Designing an antibody Fv against a BppU N-terminal domain-containing protein

The site on this Streptosporangiaceae protein mixes acidic side chains, arginines and small polar residues across strands and loops. Water solvates such groups well, so a binder that covers them has to compensate for the water it displaces.

Target sequence: MDAVPDFVNLTLVEDDNESASFRIVDDSGTALSLTGADVFAVIKASQAVEDDASTGVFTLTEGDGVTIDDAAQGLITLTFPESVTESPGVWFYKIRVTRGSPSATKTAIEGWLSVADA

Starting Fv: VH: QVQLVQSGAEVKKPGASVKVSCKASGYGSLHYDINWVRQAPRQGLEWMGMITPITNKKRYAQKFKDRVTMTRDTSTSTVYMELSSLRSEDTAVYYCARDDELNEISVIVYWGQGTLVTVSS VL: DIVMTQTPLSLSVTPGQPASISCRSSESLPRDEDNSDLYWYLHKPGQPPQLLIYLGSNRASGVPDRFSGSGSGTDFTLKISRVEAEDVGVYYCMQMHEWPLTFGGGTKVEIK

Predicted complex (target, then binder):
Amino acid sequence: MDAVPDFVNLTLVEDDNESASFRIVDDSGTALSLTGADVFAVIKASQAVEDDASTGVFTLTEGDGVTIDDAAQGLITLTFPESVTESPGVWFYKIRVTRGSPSATKTAIEGWLSVADA
Amino acid sequence: QVQLVQSGAEVKKPGASVKVSCKASGYGSLHYDINWVRQAPRQGLEWMGMITPITNKKRYAQKFKDRVTMTRDTSTSTVYMELSSLRSEDTAVYYCARDDELNEISVIVYWGQGTLVTVSS
Amino acid sequence: DIVMTQTPLSLSVTPGQPASISCRSSESLPRDEDNSDLYWYLHKPGQPPQLLIYLGSNRASGVPDRFSGSGSGTDFTLKISRVEAEDVGVYYCMQMHEWPLTFGGGTKVEIK
């Protein structure tokens, strides 16, 4: 059962917060197992920025900004680069998940990432 | 406007290798899968494998796994498919194809123009 | 690997008449309650393949409504309600239920 991306806005505090944790769920709110899944995230200066732009885009992958904390329970942690967290501003982010079959690749979560003054 | 532009036609001898490039442009050029599909003369379409450029994750069809290598250059949004130990049966048009998210699933939508590879003595 | 079997191998159709293409998979292709991991492509001469139908019955953007897909489980059908000259080409079903992706053998549609 596939869902529209959950739209989740985050607020980080400049220089104090460098990570956020997520539970990936299906349409019914049940944890979506990430066993055998591929997970990555994209952080963009704005929603309009192309994912492959040479500036204003950061990509987090497993072992480099994405930690799968509990695959069976859909738990992950994103660790944000200093370029994102070092000054106040707003970013757009997406978390993409590929699970179990060729057609089961989707944006699981997206939203605004706000960095507030410390 | 997603576009996939492939390298030009190649003529190779048996036993050689060929490396076909596929340059992607438009939204998501690094974050969607690039599949490789070929069609030999008078035959149907055959999936060879795929690569996700941003993660460098790859899957190869078992038929090709000992002879195919897929790589990427993220700075140019280009993927490559290299097929080694070429045989006459490898004469085909080789396509790269990219997925898109439709109804929250992955669907192969965008195709390159194709690259004719001819293997002859 | 999931084997995809198309029938017929070719069709010769009078313009304006309907056409029907069958695709059978060696395994069931469920995606969810309403959708199957079954896709239809048209390969016209001199062009790359073009997506027609995704998830068994959904028309891709820009595809005329004379094309429709149906079926579930292991049996799928593509129908063209009124064949036009521009519909000439080879039609392929394809599954995305599991790796490797596999195509049917193709059905050539011609105008007679």
């Amino acid at each position: 059962m596939d869902a529209v991306p959950d739209f989740v806005n985050l607020t980080l505090v400049e220089d104090d917060n460098e990570s956020a944790s997520f539970r990936i769920v299906d349409d019914s709110g049940t944890a979506l197992s990430l066993t055998g899944a591929d997970v990555f995230a994209v952080i963009k200066a704005s929603q309009a920025v192309e994912d492959d732009a040479s500036t204003g885009v950061f990509t987090l992958t497993e072992g480099d900004g994405v930690t799968i904390d509990d695959a069976a329970q859909g738990l992950i942690t994103l660790t944000f680069p200093e370029s994102v967290t070092e000054s106040p501003g707003v970013w757009f982010y997406k978390i993409r998940v590929t699970r179990g079959s060729p057609s089961a690749t989707k944006t699981a979560i997206e939203g605004w990432l706000s960095v507030a003054d410390a | 406007q997603v576009q996939l532009v492939q390298s030009g036609a190649e003529v190779k001898k048996p036993g050689a290798s060929v490396k076909v490039s596929c340059k992607a442009s438009g939204y998501g050029s690094l974050h969607y899968d690039i599949n490789w599909v070929r069609q030999a003369p008078r035959q149907g379409l055959e999936w060879m494998g795929m690569i996700t450029p941003i993660t460098n994750k790859k899957r190869y069809a078992q038929k090709f796994k000992d002879r195919v290598t897929m790589t990427r250059d993220t700075s140019t949004s280009t993927v490559y498919m290299e097929l080694s130990s070429l045989r006459s049966e490898d004469t085909a048009v080789y396509y790269c194809a990219r997925d898109d998210e439709l109804n929250e699933i992955s669907v192969i939508v965008y195709w390159g123009q194709g690259t004719l590879v001819t293997v002859s003595s | 690997d999931i084997v995809m079997t198309q029938t017929p191998l070719s069709l010769s159709v009078t313009p304006g008449q309907p056409a029907s293409i069958s695709c059978r998979s060696s395994e069931s292709l469920p995606r969810d309650e309403d959708n199957s991991d079954l896709y239809w492509y048209l390969h016209k001469p001199g062009q790359p393949p073009q997506l027609l139908i995704y998830l068994g019955s959904n028309r891709a953007s820009g595809v005329p409504d004379r094309f429709s897909g149906s079926g579930s489980g292991t049996d799928f059908t593509l129908k063209i309600s009124r064949v036009e000259a521009e519909d000439v080409g080879v039609y392929y079903c394809m599954q995305m239920h599991e790796w490797p992706l596999t195509f049917g053998g193709g059905t050539k549609v011609e105008i007679k």

Every structure and binding outcome here was computed, not measured. Residues are numbered sequentially along each chain, not by an antibody scheme, and binder residues are marked heavy or light. Each mutant was made from the running best, initially the starting Fv, and its edits were dropped unless they improved on it.

1. The mutant with heavy H31F and light M96Q was a weaker predicted binder than the running best. Heavy H31 had rested against target F40 and D51 and hydrogen-bonded to the latter, while light M96 had covered target P102 and S103. Phenylalanine cannot make that hydrogen bond, but the mutant could not be placed reliably, so the cause remained open.

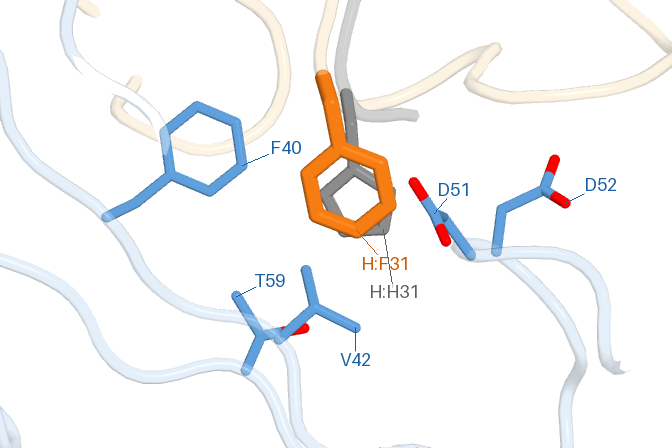
Heavy H31F near target F40, D51 and D52, with the old side chain gray, the new one orange and target residues blue. Here and below, any dashes link polar atoms that lie close in one sampled model; only those that persist from model to model count as bonds in the text.

2. Heavy I105Y with light M96N made the Fv bind worse in the prediction. Heavy I105 had only grazed target D2, S103 and T105. No dependable pose emerged, although a short, polar asparagine would plausibly cover the ring of target P102 less well than methionine.

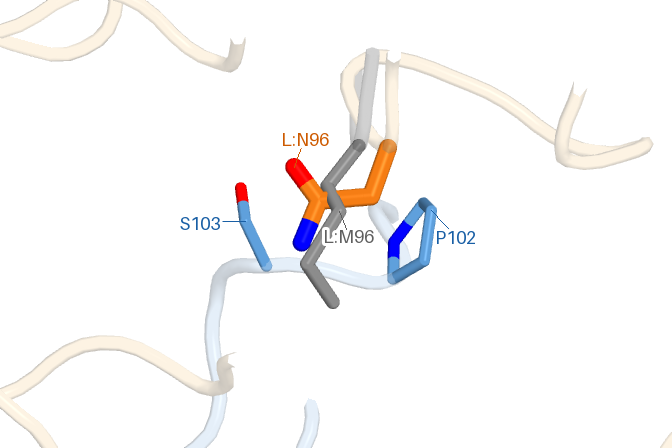
Light M96N beside target P102 and S103.

3. With heavy E101N and light M96I, the Fv was expected to associate less readily than the running best. Heavy E101 had formed a salt bridge with target R96 and hydrogen bonds with target T107. Asparagine removed the charge, and isoleucine put a branched side chain where flexible methionine had been. Either could have mattered, and the new pose was uncertain.

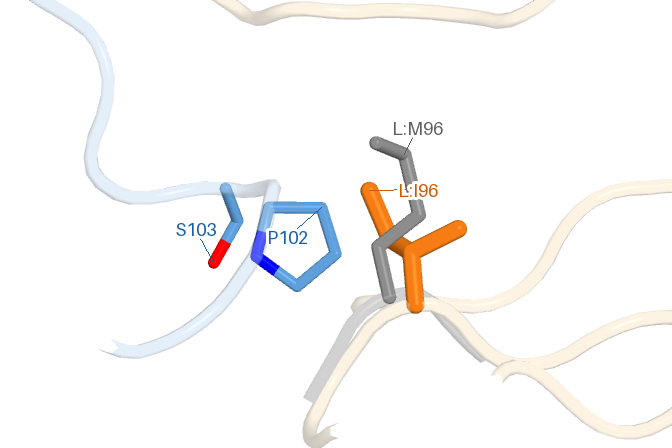
Light M96I beside target P102 and S103.

4. Light M96D with light W99F gave a weaker modelled binder. Both original residues had lain against target P102, in the loop spanning target S101 to S103. The mutant had no trustworthy pose, but a carboxylate is costly to bury, and a smaller aromatic ring offers a proline less surface.

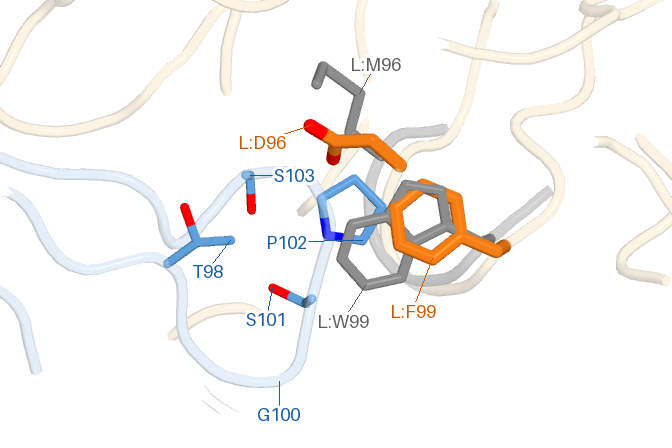
Light W99F and M96D around target S101, P102 and S103.

5. Heavy E104R and heavy S106Y were predicted to make the Fv bind better, and both were carried forward. Heavy E104 had touched target A3 and V4, whereas the arginine lay against target V4 and P5 and paired its backbone with that of target T107. Heavy Y106 gave up serine's backbone bond to target S103, but spread over target R96, T105 and K106 and hydrogen-bonded to target T107. Elsewhere, heavy D33 gained a salt bridge to target R96, while heavy K57 lost its bridge to target D38. Broader packing may have helped, though neither edit was tested alone.

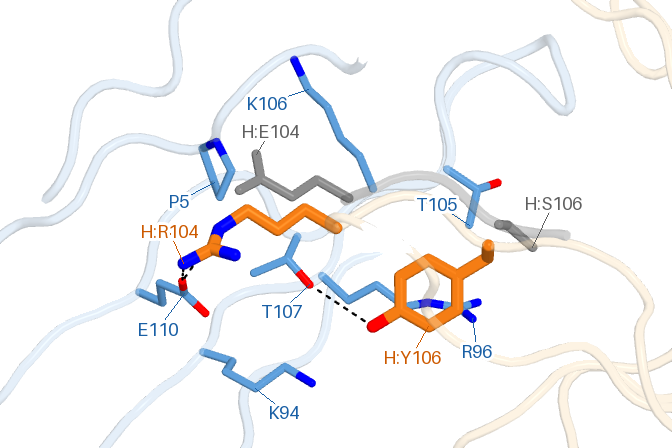
Heavy E104R and S106Y among target P5, R96, T105, K106 and T107.

6. The mutant bearing heavy D33S, heavy I105M and light L101P was computed to associate far more readily, and it became the running best. The pose shifted. Heavy position 33 exchanged its salt bridge with target R96 for a hydrogen bond to target R99, heavy M105 settled against target S103, and light P101 kept leucine's contact with target P102. Heavy M50 also reached target R99, and heavy K57 recovered its bridge to target D38. The gain may have come from this general reseating, for which no single edit could be credited.

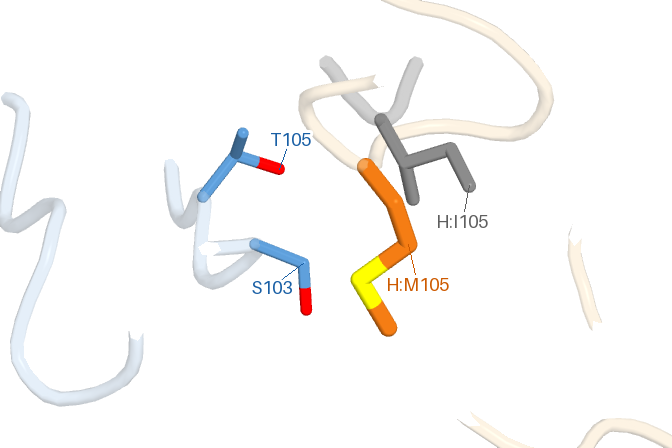
Heavy I105M beside target S103 and T105.

7. Heavy S33K with light Y39F produced a far weaker predicted binder. Heavy S33 had hydrogen-bonded to target R99, while light Y39 had scarcely reached target S103. A long, positive lysine next to that arginine could cause crowding and repulsion, though there was no reliable pose to confirm it.

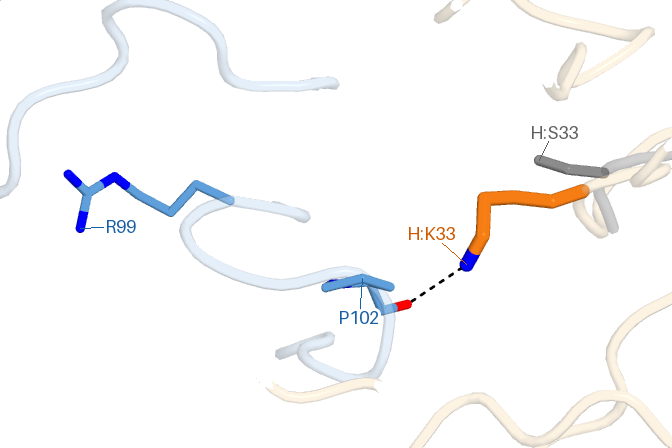
Heavy S33K near target R99 and P102.

8. Heavy M105I and heavy Y106S, both returns to starting residues, made the modelled binding worse. Isoleucine still touched target S103, and serine kept the backbone bond to it. However, tyrosine's packing across target T98, R99, A104 and T105 disappeared, as did hydrogen bonds from heavy E101 and R104 to target T105. The missing ring seemed the likelier cause, but it was not isolated.

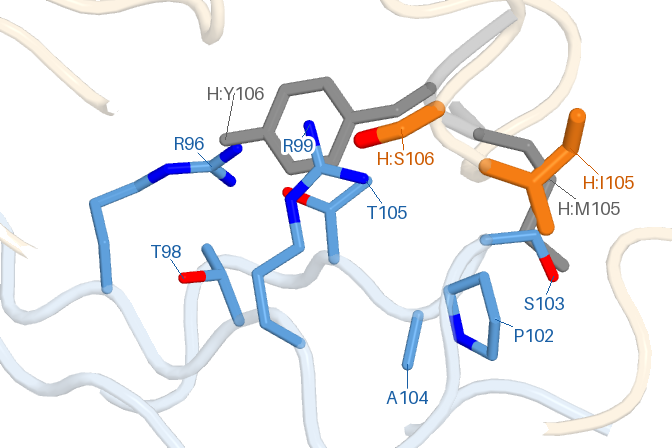
Heavy Y106S and M105I among target T98, R99, S103, A104 and T105.

9. With heavy I54L, heavy N103L and light P101L, the Fv was predicted to associate about as readily as the running best, which stayed in place. Heavy L54 met target T59 more fully, heavy position 103 had no persistent contact before or after, and light L101 still touched target P102. Lost contacts elsewhere, including the hydrogen bond from light W99 to the target R99 backbone, may have offset any gain.

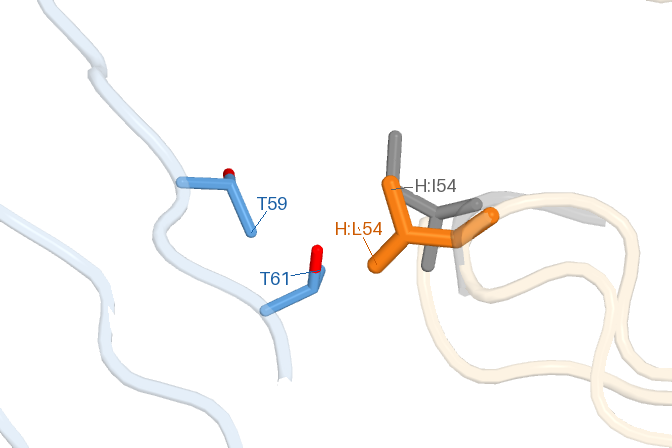
Heavy I54L beside target T59 and T61.

10. The mutant with heavy M105T and light R31S was, by prediction, about as effective a binder, and it was not kept. Threonine preserved the packing against target S103, while light S31 lost arginine's hydrogen bond to target S101. Neither the methionine nor that bond appeared essential.

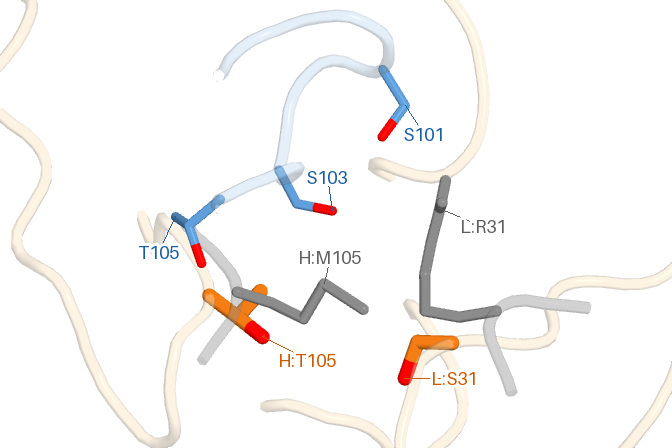
Heavy M105T and light R31S near target S101, S103 and T105.

11. Heavy S33G with light M96Q made the computed binding far worse. Glycine removed the serine that had hydrogen-bonded to target R99, and glutamine put a polar amide where methionine had covered target P102 and S103. With no credible pose, this mutant alone could not separate the two effects.

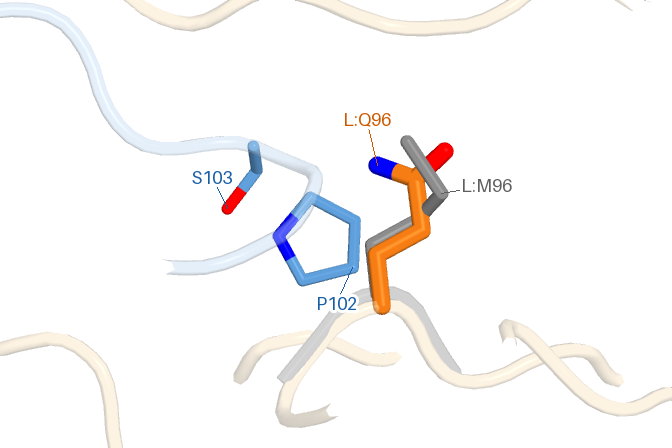
Light M96Q beside target P102 and S103.

12. An Fv carrying heavy S29D, heavy R104Q and light W99L was expected to associate far less readily. Light W99 had lain across target R99, S101 and P102 and hydrogen-bonded to the target R99 backbone, which leucine's side chain cannot do. The heavy edits added negative charge near target D52 and removed positive charge near target D2. All were plausible liabilities, but the pose was unresolved.

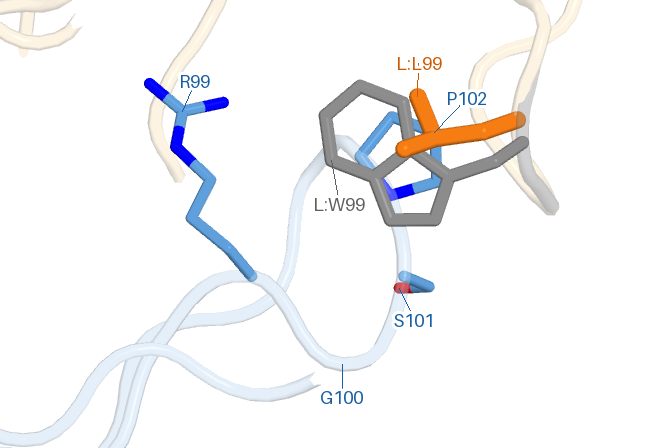
Light W99L beside target R99, G100, S101 and P102.

13. Heavy Y106S with light M96Q yielded a far weaker predicted binder. Both new residues made backbone bonds to target S103, but serine lacked tyrosine's reach to target T98, R99 and A104, and glutamine packed only against target P102. Heavy S33 and R59 also lost their hydrogen bonds to target R99. The drop exceeded that of mutant 8, which shared heavy Y106S, suggesting that replacing light M96 carried its own cost.

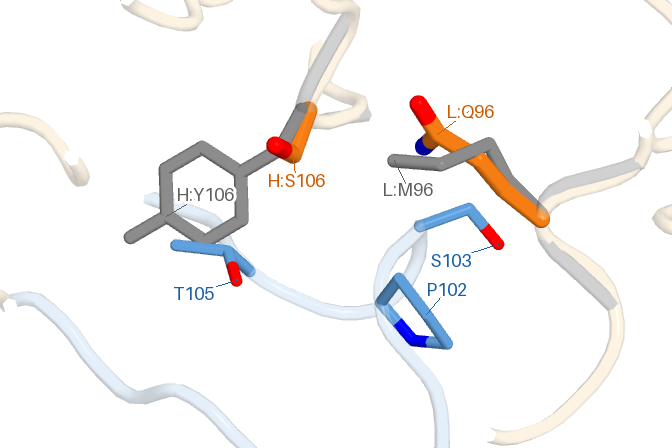
Heavy Y106S and light M96Q around target P102, S103 and T105.

14. Heavy S33W, heavy I54S and light W99F were predicted to make the Fv bind far worse. Tryptophan may have been too bulky beside target R99, and phenylalanine lacks the indole NH available to bond with that residue's backbone. Heavy I54 had only brushed target T59. Without a settled pose, these explanations stayed tentative.

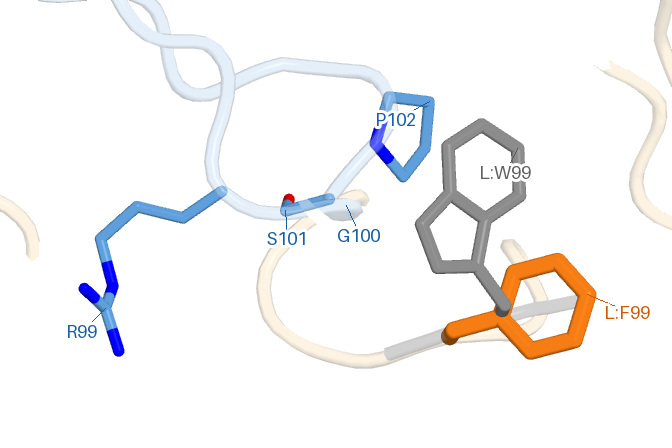
Light W99F beside target R99, G100, S101 and P102.

15. With heavy Y27K and heavy S33G, the Fv was modelled to associate more readily, and it became the running best. Heavy Y27 had made no lasting contact in the preceding design, whereas lysine lay against target E50 and D52 and formed a salt bridge with the glutamate. Glycine gave up the hydrogen bond to target R99, while heavy T55 gained contact with target F40 and heavy K57 with target E62. Charge pairing probably helped, though the edits were not separated. Glycine's acceptance here also pointed toward light M96Q as the trouble in mutant 11.

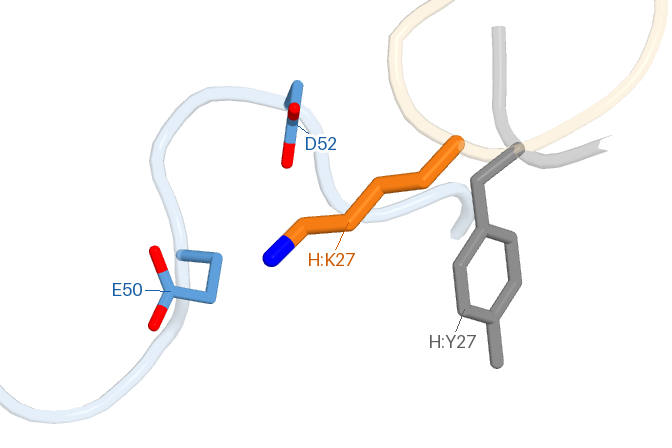
Heavy Y27K beside target E50 and D52.

16. Heavy R59H with heavy R104N gave a far weaker computed binder. Heavy R59 had formed a salt bridge with target D38 and hydrogen-bonded to the backbones of target G36 and R99, but histidine hardly reached the aspartate. Heavy position 104 moved from target D2 and T105 to target P5 and T107 as the pose shifted, and heavy M50 left target R99. Shorter, largely neutral side chains apparently could not hold the earlier arrangement.

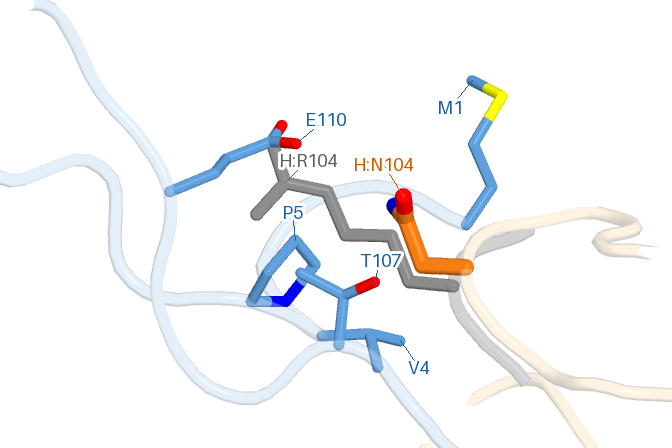
Heavy R104N near target V4, P5 and T107.

17. Heavy I54H, heavy E101N and light P101A made the predicted binding far worse. Heavy I54 had rested on target T59 and light P101 on target P102, while heavy E101 had paired with target R96 and hydrogen-bonded to target T105. As in mutant 3, losing that carboxylate accompanied an uncertain pose, which hinted at its importance without isolating it.

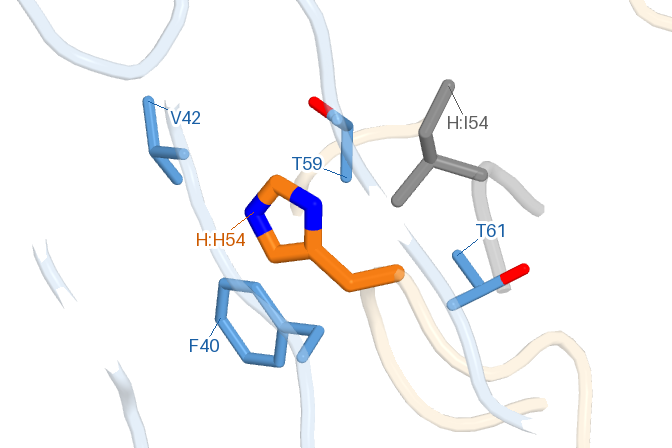
Heavy I54H near target F40, T59 and T61.

The overall best was mutant 15, predicted to bind far better than the start. It carried heavy Y27K, D33G, E104R, I105M and S106Y, together with light L101P.

Final Fv: VH: QVQLVQSGAEVKKPGASVKVSCKASGKGSLHYGINWVRQAPRQGLEWMGMITPITNKKRYAQKFKDRVTMTRDTSTSTVYMELSSLRSEDTAVYYCARDDELNRMYVIVYWGQGTLVTVSS VL: DIVMTQTPLSLSVTPGQPASISCRSSESLPRDEDNSDLYWYLHKPGQPPQLLIYLGSNRASGVPDRFSGSGSGTDFTLKISRVEAEDVGVYYCMQMHEWPPTFGGGTKVEIK

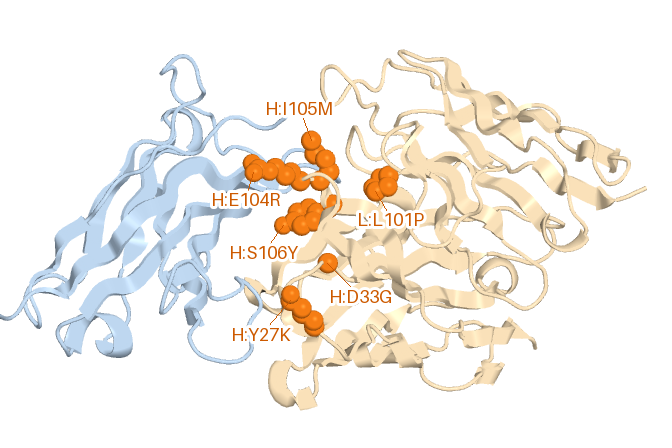
The whole final complex, with the target pale blue, the binder pale orange and side chains that differ from the start as orange spheres.

The predictions favored a binder that enclosed the target segment from T98 to T105 with large aromatic or flexible nonpolar side chains: tyrosine at heavy 106, tryptophan at light 99 and methionine at light 96. These residues combined packing with hydrogen bonds to the target backbone. Around them, the favored charges complemented the target's own. Heavy K27 met target E50, heavy K57 and R59 met target D38, and heavy R104 lay against target D2, while the acidic heavy D99 and E101 paired with target R99 and R96, respectively.

Heavy 33 fared best small, as serine or glycine. There was more latitude at heavy 105, which accepted methionine or threonine, and at light 101, which accepted proline or leucine. Because edits always came in groups, these preferences remained inferences. The predictions argued against bulk or positive charge at heavy 33, shrinking the aromatics at heavy 106 and light 99, replacing light M96, and neutralizing heavy R59, E101 or R104.